Recognition of RsfS by a helical minibinder

One face of the ribosomal silencing factor RsfS from Chlamydiota posed a problem of mixed chemistry. Aromatic and aliphatic side chains lay among charged groups and exposed backbone, so a partner had to cover nonpolar surface while accommodating groups that would otherwise bond to water. A 71-residue minibinder was edited against this face by a script, each step starting from the best design so far, the parent sequence. Nothing was measured in the laboratory; all structures and effects on binding were computed.

The target sequence was: MSNRDLNYLNLIAQAIFDKKGYNILALDVRGLSSITDYVVIAEGSVDRHVMALARCIEEELRKRDLKPLYREGGKVGDWVVLDYGFVMVHLFQPGVREKYCLEELWQEAKIVDLSIQV

The starting binder was: MSEERRRSEDLIVFLKRLEEIVQKVKSNGDNNPQFIAFLKYFAARLRREAKNDEEAMKLLEKVEKAIEELA

A model of the two together, with the target as the first chain:
């Protein structure tokens, strides 16, 4: 994993943490499929919180001239996906993460050691 | 095993897991249109990877059919 990739993963995780998102997990999925290189999963407590987490991520990455290739879910806010190509970010309300079980797609993934400033 | 064959086997496992998720969504009766749209997007992304692998392509087509049945 490059230092550039890790820096972006840390920026995403920091944005989530600063906005009080929780259960933040980053997965290295290179070699499991070619869809993306990394997956970030996190939770917000309610629909508006999940949407706020998504906006914070988008604002931080826009400062680096990055826009999502695809986004979905923001109208309801129980789940939001932001696909940047090299990383796919999934944000959930509690309970919804278990309902969809998306992390089961990447059971063999290595967990990325994130550096979040507390 | 060669790296190409290992990637094909990993893709087959990935597609089987995706089918299981689709079947779970179907059995729950929870048809969130936004999540279904994502599943279609995700399957379209996988098609590029599967297109030269006959076994993967057959499984992807099964997944795509299952997704259409949700709609």
């Amino acid at each position: 994993m490059s230092n550039r990739d890790l820096n972006y993963l840390n920026l995403i995780a920091q944005a989530i943490f600063d906005k009080k998102g929780y259960n933040i997990l980053a997965l290295d999925v290179r070699g499991l499929s070619s869809i993306t290189d990394y997956v970030v999963i996190a939770e917000g407590s309610v629909d508006r919180h999940v949407m706020a987490l998504a906006r914070c991520i988008e604002e931080e990455l826009r400062k680096r001239d990055l826009k999502p290739l695809y986004r979905e879910g923001g109208k309801v806010g129980d789940w939001v996906v932001l696909d940047y190509g090299f990383v796919m970010v999934h944000l959930f309300q509690p309970g919804v993460r278990e309902k969809y079980c998306l992390e089961e797609l990447w059971q063999e993934a290595k967990i990325v050691d994130l550096s979040i400033q507390v | 095993m060669s790296e190409e064959r290992r990637r094909s086997e990993d893709l087959i496992v990935f597609l089987k897991r995706l089918e299981e998720i689709v079947q779970k969504v179907k059995s729950n009766g929870d048809n969130n249109p936004q999540f279904i749209a994502f599943l279609k997007y995700f399957a379209a992304r996988l098609r590029r990877e599967a297109k030269n692998d006959e076994e993967a392509m057959k499984l992807l087509e099964k997944v795509e059919k299952a997704i259409e049945e949700l709609a």

On the binder's first helix, Phe14, Arg17, Leu18 and Ile21 gathered around target Leu105. On the second, Phe35, Phe38 and Tyr41 covered target strands bearing Tyr70, Trp79 and Asp83, while binder Phe42, Arg45, Leu46 and Glu49 met the target loop from Ser33 to Ile35. Below, residues belong to the binder unless assigned to the target.

The first step, Lys24 to Gln, Gln34 to Tyr and Arg45 to Ile, hurt predicted binding. Tyr34 added packing against target Val76 and Trp79, and position 24 stayed peripheral. Ile45 could form neither the arginine's salt bridge to target Asp83 nor its hydrogen bond to the backbone of target Ile35. The cost could not be assigned to one edit.

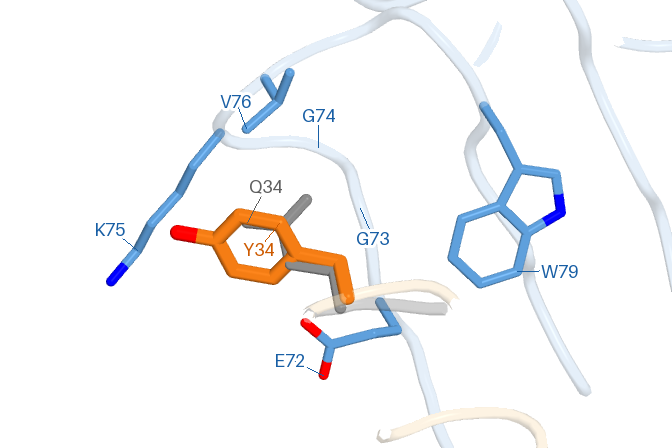
Gln34 to Tyr beside target Glu72, Gly73, Val76 and Trp79, with the old side chain gray, the new one orange and the target residues blue. These views use one predicted model apiece and draw its polar contacts as dashes; only those that persist from model to model count as bonds in the text.

For the variant with Lys24 to Glu, Ala37 to Gly and Glu49 to Asp, the computed strength of binding shrank. The shorter Asp49 still bonded to target Ser34 but no longer to its backbone, and the faint contacts at positions 24 and 37 dwindled. Glycine may also have destabilized the second helix.

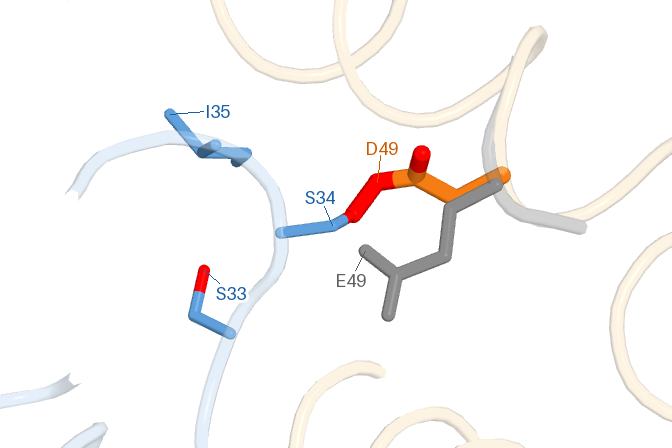
Glu49 to Asp beside target Ser33, Ser34 and Ile35.

Modeling suggested that, with Phe14 to Trp, Arg17 to Asn and Phe38 to Leu, the binder lost much of its affinity. Phe14 and Arg17 had rested on target Leu105, and Phe38 among target Trp79, Val81, Met88 and His90. The variant could not be placed reliably, so its contacts offered no explanation.

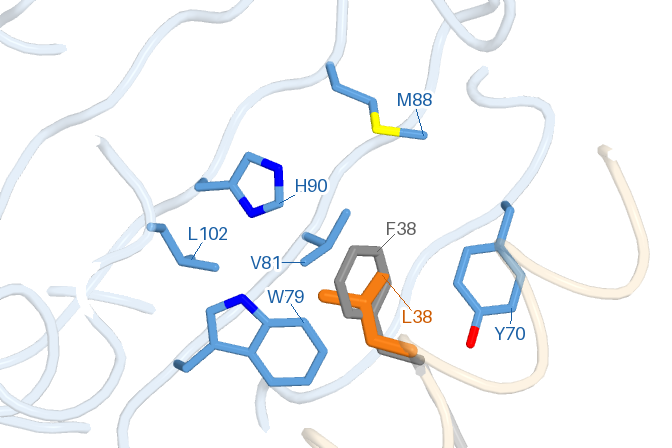
Phe38 to Leu among target Tyr70, Trp79, Val81, Met88 and His90.

According to the structural model, Phe14 to Val, Tyr41 to Asp and Leu46 to Phe together greatly decreased binding. No dependable bound arrangement emerged. Judging from the parent sequence, valine may have left target Leu105 and Trp106 less covered, while aspartate would have brought a like charge toward target Asp83.

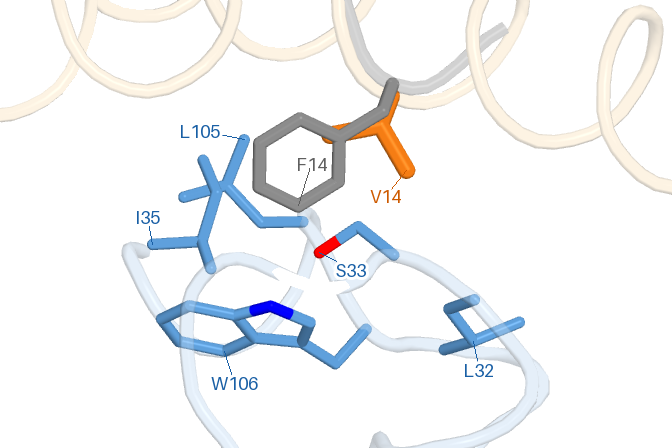
Phe14 to Val near target Ile35, Leu105 and Trp106.

The model suggested that Tyr41 to Glu, made alone, hindered recognition of the target. Tyrosine had lain against target Tyr70 and Asp83 and hydrogen-bonded to the latter; glutamate kept only the contact with Tyr70. Replacing a hydrogen-bond donor with a carboxylate beside an acidic group probably accounted for the loss.

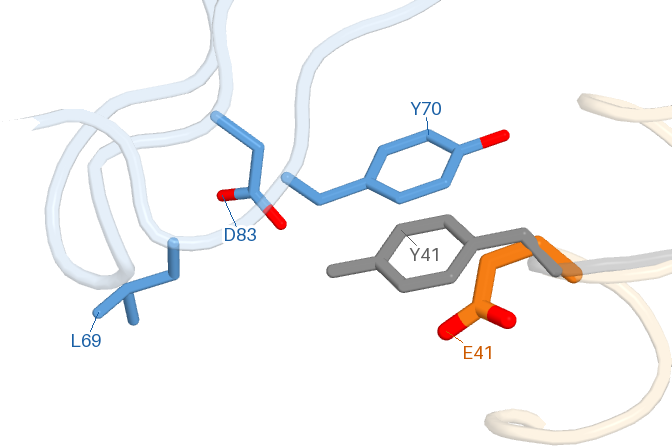
Tyr41 to Glu beside target Leu69, Tyr70 and Asp83.

In the mutant carrying Leu18 to Pro, Phe35 to Tyr and Tyr41 to Lys, predicted binding was sharply diminished. Its position on the target was too uncertain to interpret. Proline may have distorted the first helix where Leu18 had met target Leu105, although the aromatic contacts of Phe35 and Tyr41 were also at stake.

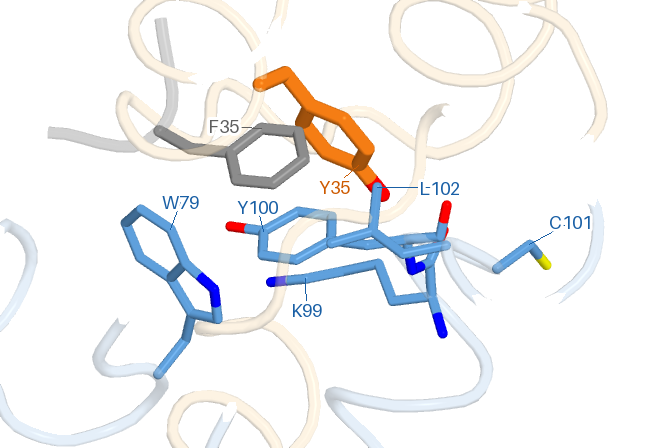
Phe35 to Tyr, overlaid on the parent's pose, near target Trp79, Tyr100 and Leu102.

The Phe38 to His change was about neutral for predicted binding. Histidine gave up packing against target Met88 and His90 but stayed against Trp79 and Val81, adding hydrogen bonds to target Tyr70 and the Trp79 backbone. Polar bonding apparently offset the lost packing. The edit was not kept.

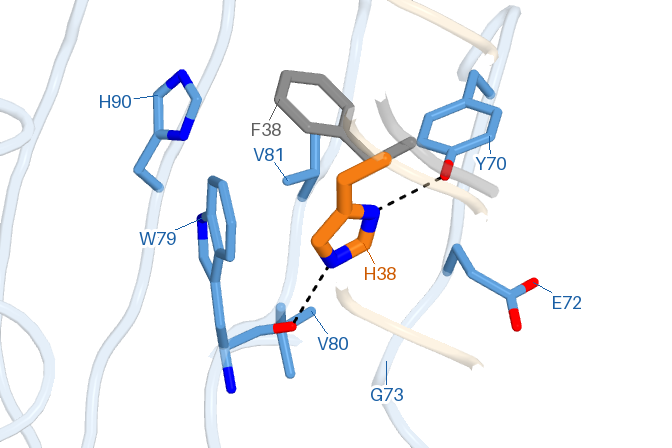
Phe38 to His among target Tyr70, Glu72, Trp79, Val81 and His90.

For the Glu49 to Leu variant, the modeled strength of binding persisted. Leucine exchanged the hydrogen bonds to target Ser34 for simple packing against Ser34 and Ile35 of that loop, suggesting that those bonds were replaceable. The starting design remained the parent sequence.

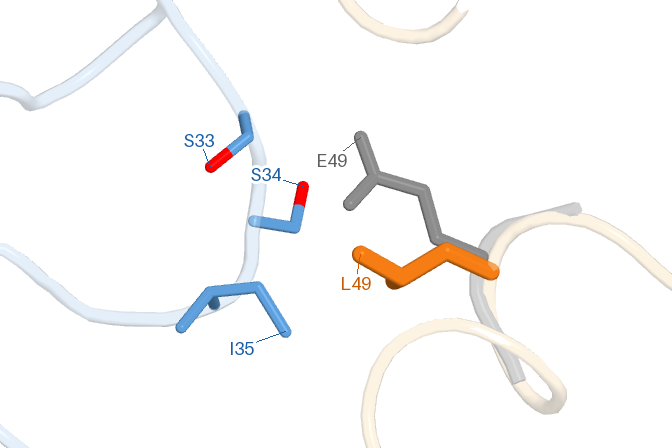
Glu49 to Leu beside target Ser33, Ser34 and Ile35.

Modeling suggested that, upon the edit Ile21 to Tyr, the binder gained affinity. Tyrosine preserved the isoleucine's contacts with target Leu102 and Leu105 and extended to target Tyr100, packing against it and bonding to its backbone. A longer side chain with a polar tip evidently suited this spot. Nearby, Asp30 traded its salt bridge with target Lys99 for a backbone hydrogen bond. This variant became the parent sequence.

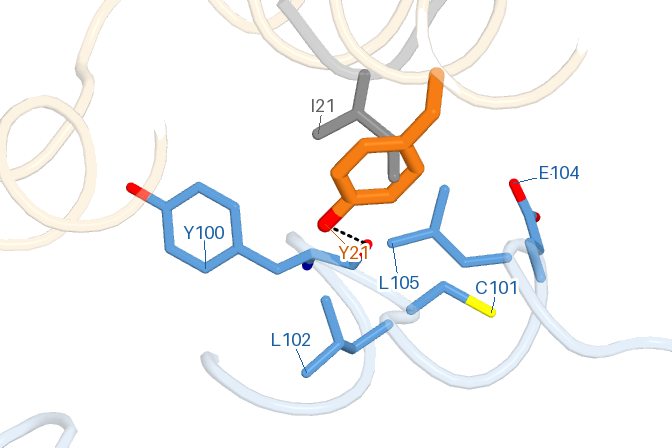
Ile21 to Tyr beside target Tyr100, Leu102 and Leu105.

According to the structural model, the combination of Asp30 to His, Gln34 to Val and Glu49 to Gln increased binding. His30 lay against target Lys99 and Tyr100. Val34 lost a hydrogen bond to target Glu72 but reached target Trp79, and Gln49 restored bonds to target Ser34 that had lapsed in the parent sequence. Fuller coverage of the aromatic rings may have helped, though no edit was isolated. All three were carried forward.

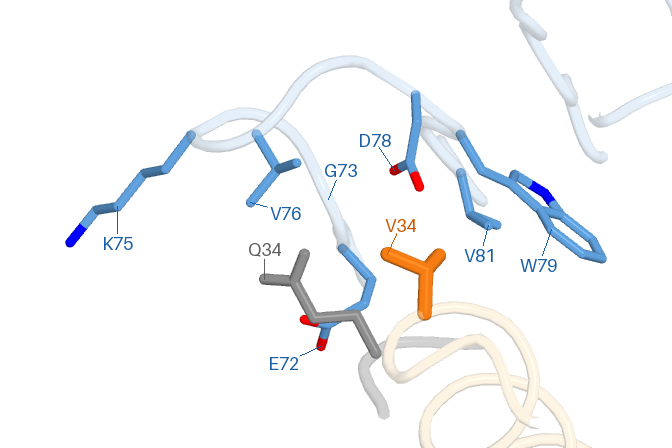
Gln34 to Val near target Glu72, Gly73 and Trp79.

The model suggested that Ala37 to Val hindered recognition. Valine still touched target Glu72, but the backbone hydrogen bond from position 37 to target Tyr70 disappeared, as did the contact of Val34 with target Glu72. The branched side chain probably prevented the helix from approaching as closely.

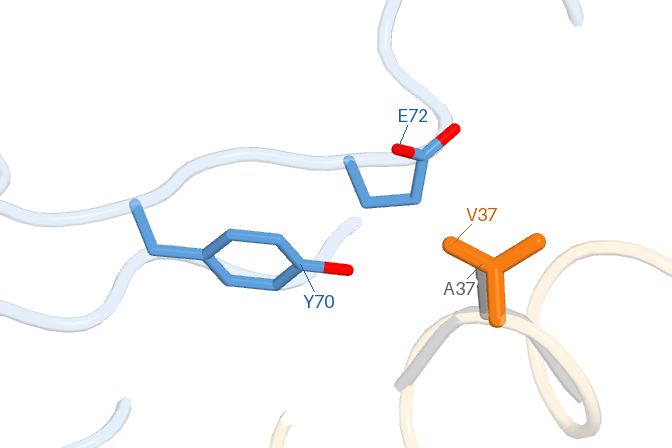
Ala37 to Val beside target Tyr70 and Glu72.

In the Phe42 to Leu mutant, predicted binding was preserved. Leucine remained against target Ile35 while losing the ring's contact with target Met88, and Phe14 now reached target Ile35 too. A smaller hydrophobic group seemed sufficient, but the parent sequence was unchanged.

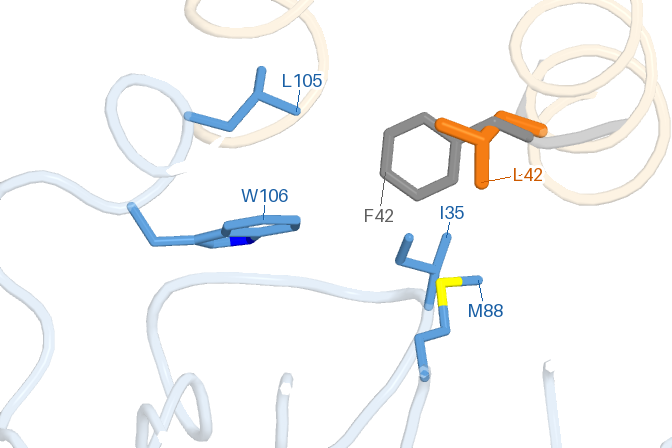
Phe42 to Leu near target Ile35, Met88 and Trp106.

The Asn32 to Arg change hurt modeled binding. Arginine turned a hydrogen bond with target Asp78 into a salt bridge and reached target Val96, while His30 lost contact with target Tyr100. These contacts did not clearly explain the decline, though the binder's loop may have been disturbed.

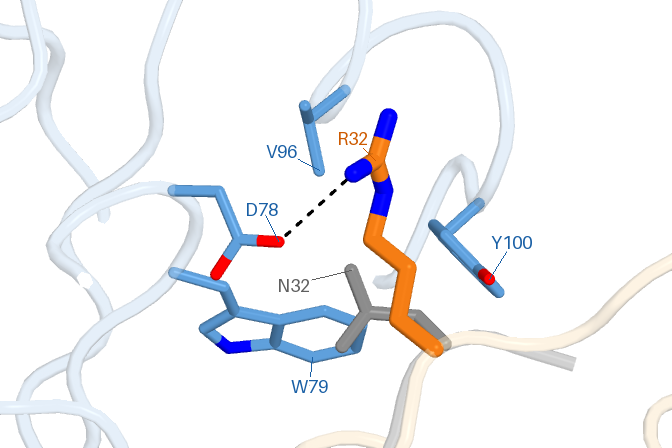
Asn32 to Arg among target Asp78, Trp79, Val96 and Tyr100.

For the variant with Leu11 to Glu, His30 to Phe and Arg45 to Leu, the computed strength of binding held about level. Position 11 was marginal to the interface, and Phe30 covered target Lys99 and Tyr100 as histidine had. Leu45 stayed against target Ile35 without the arginine's polar bonds, which were thus either dispensable or compensated by the other edits. None was retained.

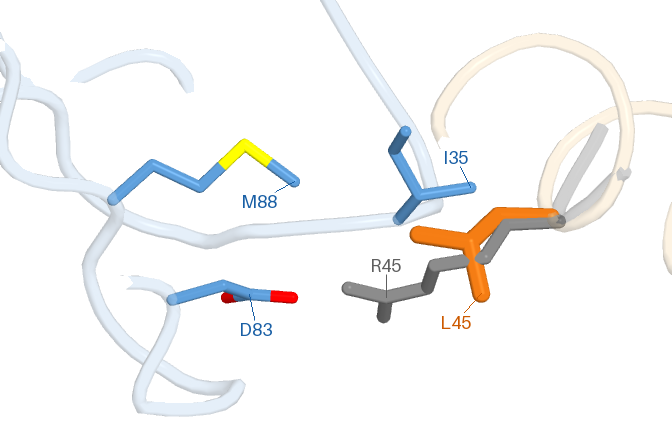
Arg45 to Leu beside target Ile35, Asp83 and Met88.

Modeling suggested that, with Asp10 to Ser, Phe14 to Met and Leu46 to Phe, the binder lost affinity. Ser10 only grazed the target, and position 46 still met target Ile35. The clearest difference was that Met14 lay on target Leu105, whereas the ring had covered target Ser33 and Trp106, a possible but unproven source of the loss.

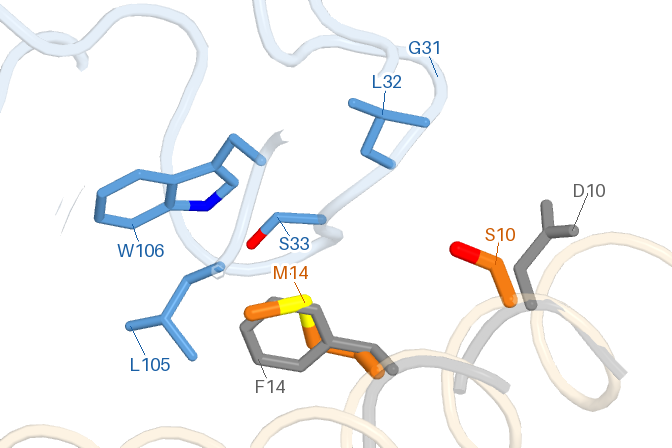
Phe14 to Met and Asp10 to Ser near target Gly31, Ser33, Leu105 and Trp106.

According to the structural model, Arg17 to His, Lys24 to Met and Phe42 to His together decreased binding severely. The salt bridges from Arg17 to target Glu108 and from Lys24 to target Glu104 vanished, and His17 scarcely reached target Leu105. His42 kept its neighbors, target Ile35 and Met88, but a polar ring was probably ill suited to such nonpolar company.

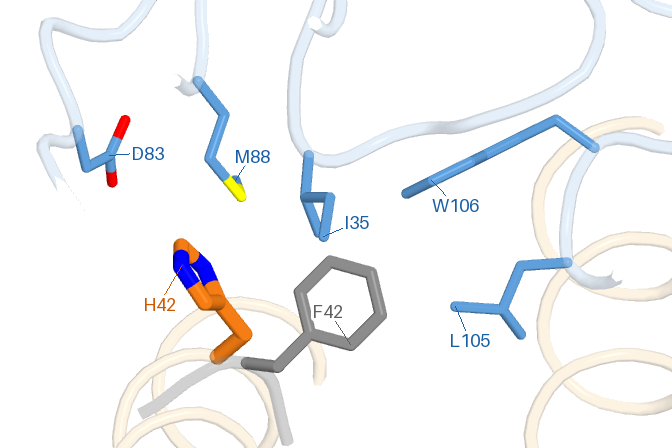
Phe42 to His near target Ile35, Met88, Leu105 and Trp106.

The model suggested that Phe14 to Tyr, Tyr21 to Val and Tyr41 to His strongly hindered recognition. Tyr14 gained a hydrogen bond to target Trp106, and His41 kept one to target Asp83. Val21, however, retained only target Leu105, losing Tyr100 and Leu102. That retreat fitted the earlier benefit of tyrosine here, although the other edits may have contributed.

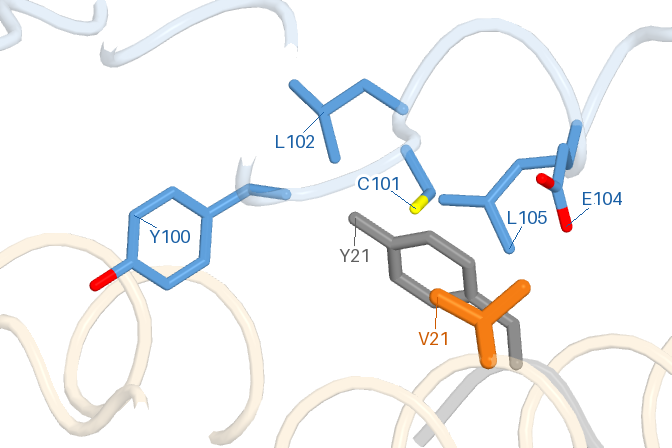
Tyr21 to Val beside target Tyr100, Leu102 and Leu105.

In the mutant carrying Arg17 to Ile, Val25 to Met and Phe42 to Leu, predicted binding was enhanced. Ile17 stayed against target Leu105 while giving up the arginine's hydrogen bond and salt bridge. Met25, like valine, touched target Tyr100, and Leu42 again kept only target Ile35. Since Leu42 alone had been neutral, the gain probably involved position 17 or 25, though no new contact explained it. All three edits entered the parent sequence.

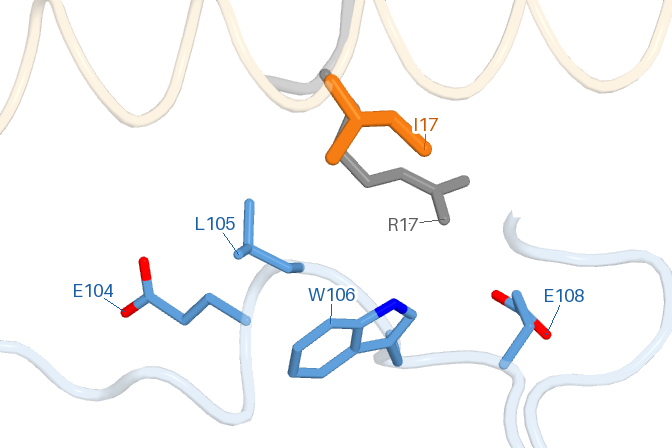
Arg17 to Ile near target Glu104, Leu105 and Glu108.

The combined change of Ile17 to Leu, Met25 to Asp and Arg45 to Trp badly hurt predicted binding. Leu17 and Asp25 made only glancing contact with target Leu105 and Tyr100, respectively. Trp45 lay on target Ile35 without the arginine's polar bonds. Loosened packing and a new charge beside an aromatic ring may both have mattered.

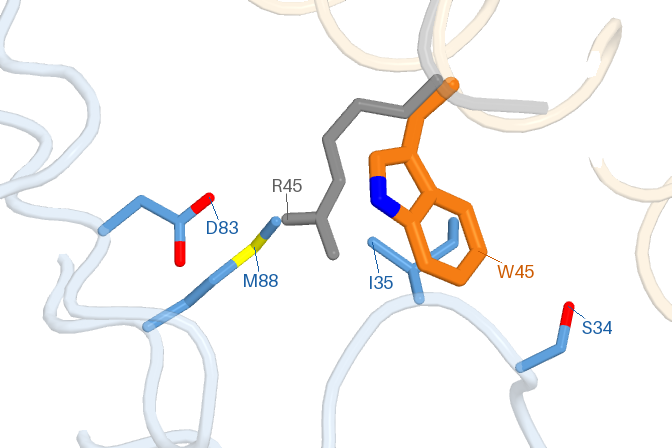
Arg45 to Trp near target Ser34, Ile35, Asp83 and Met88.

The best design overall carried Ile17, Tyr21, Met25, His30, Val34, Leu42 and Gln49. Its interface was modeled with confidence, and it was predicted to bind far better than the starting design.

Its sequence was: MSEERRRSEDLIVFLKILEEYVQKMKSNGHNNPVFIAFLKYLAARLRRQAKNDEEAMKLLEKVEKAIEELA

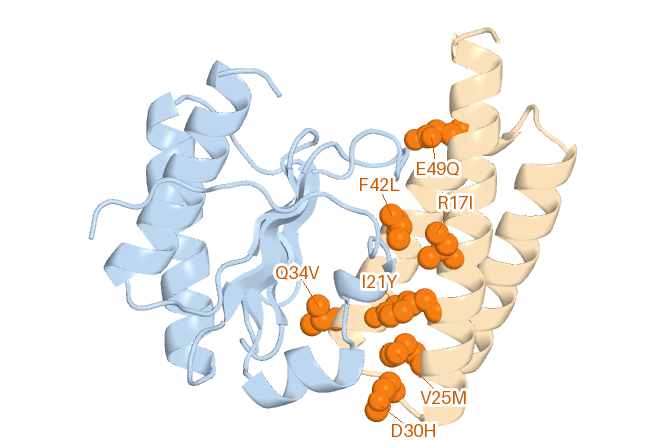
The whole final complex, with the target pale blue, the binder pale orange and the side chains that differ from the start as orange spheres.

The predictions favored a binder that surrounded target Tyr100 while covering target Leu105, Trp79 and Ile35. Single edits gave the firmest guidance: tyrosine at 21 to reach the backbone of target Tyr100, a small residue at 37 beside target Tyr70, tyrosine rather than an acid at 41 beside target Asp83, and asparagine rather than arginine at 32. Position 38 accepted either phenylalanine or histidine, position 42 phenylalanine or leucine, and position 49 a polar or nonpolar side chain.

Less directly, grouped edits supported isoleucine at 17, methionine at 25, a ring at 30 and valine at 34, alongside the retained Phe14, Lys24, Phe35 and Arg45. The predictions disfavored added bulk at 37 and negative charge at 41, as well as combinations that shortened residue 21, put proline or glycine into a helix, or placed polar groups at 25 or 42. An extra salt bridge was no assurance of stronger predicted binding; the site appeared to prefer close nonpolar packing, supported by hydrogen bonds from well-placed tyrosines.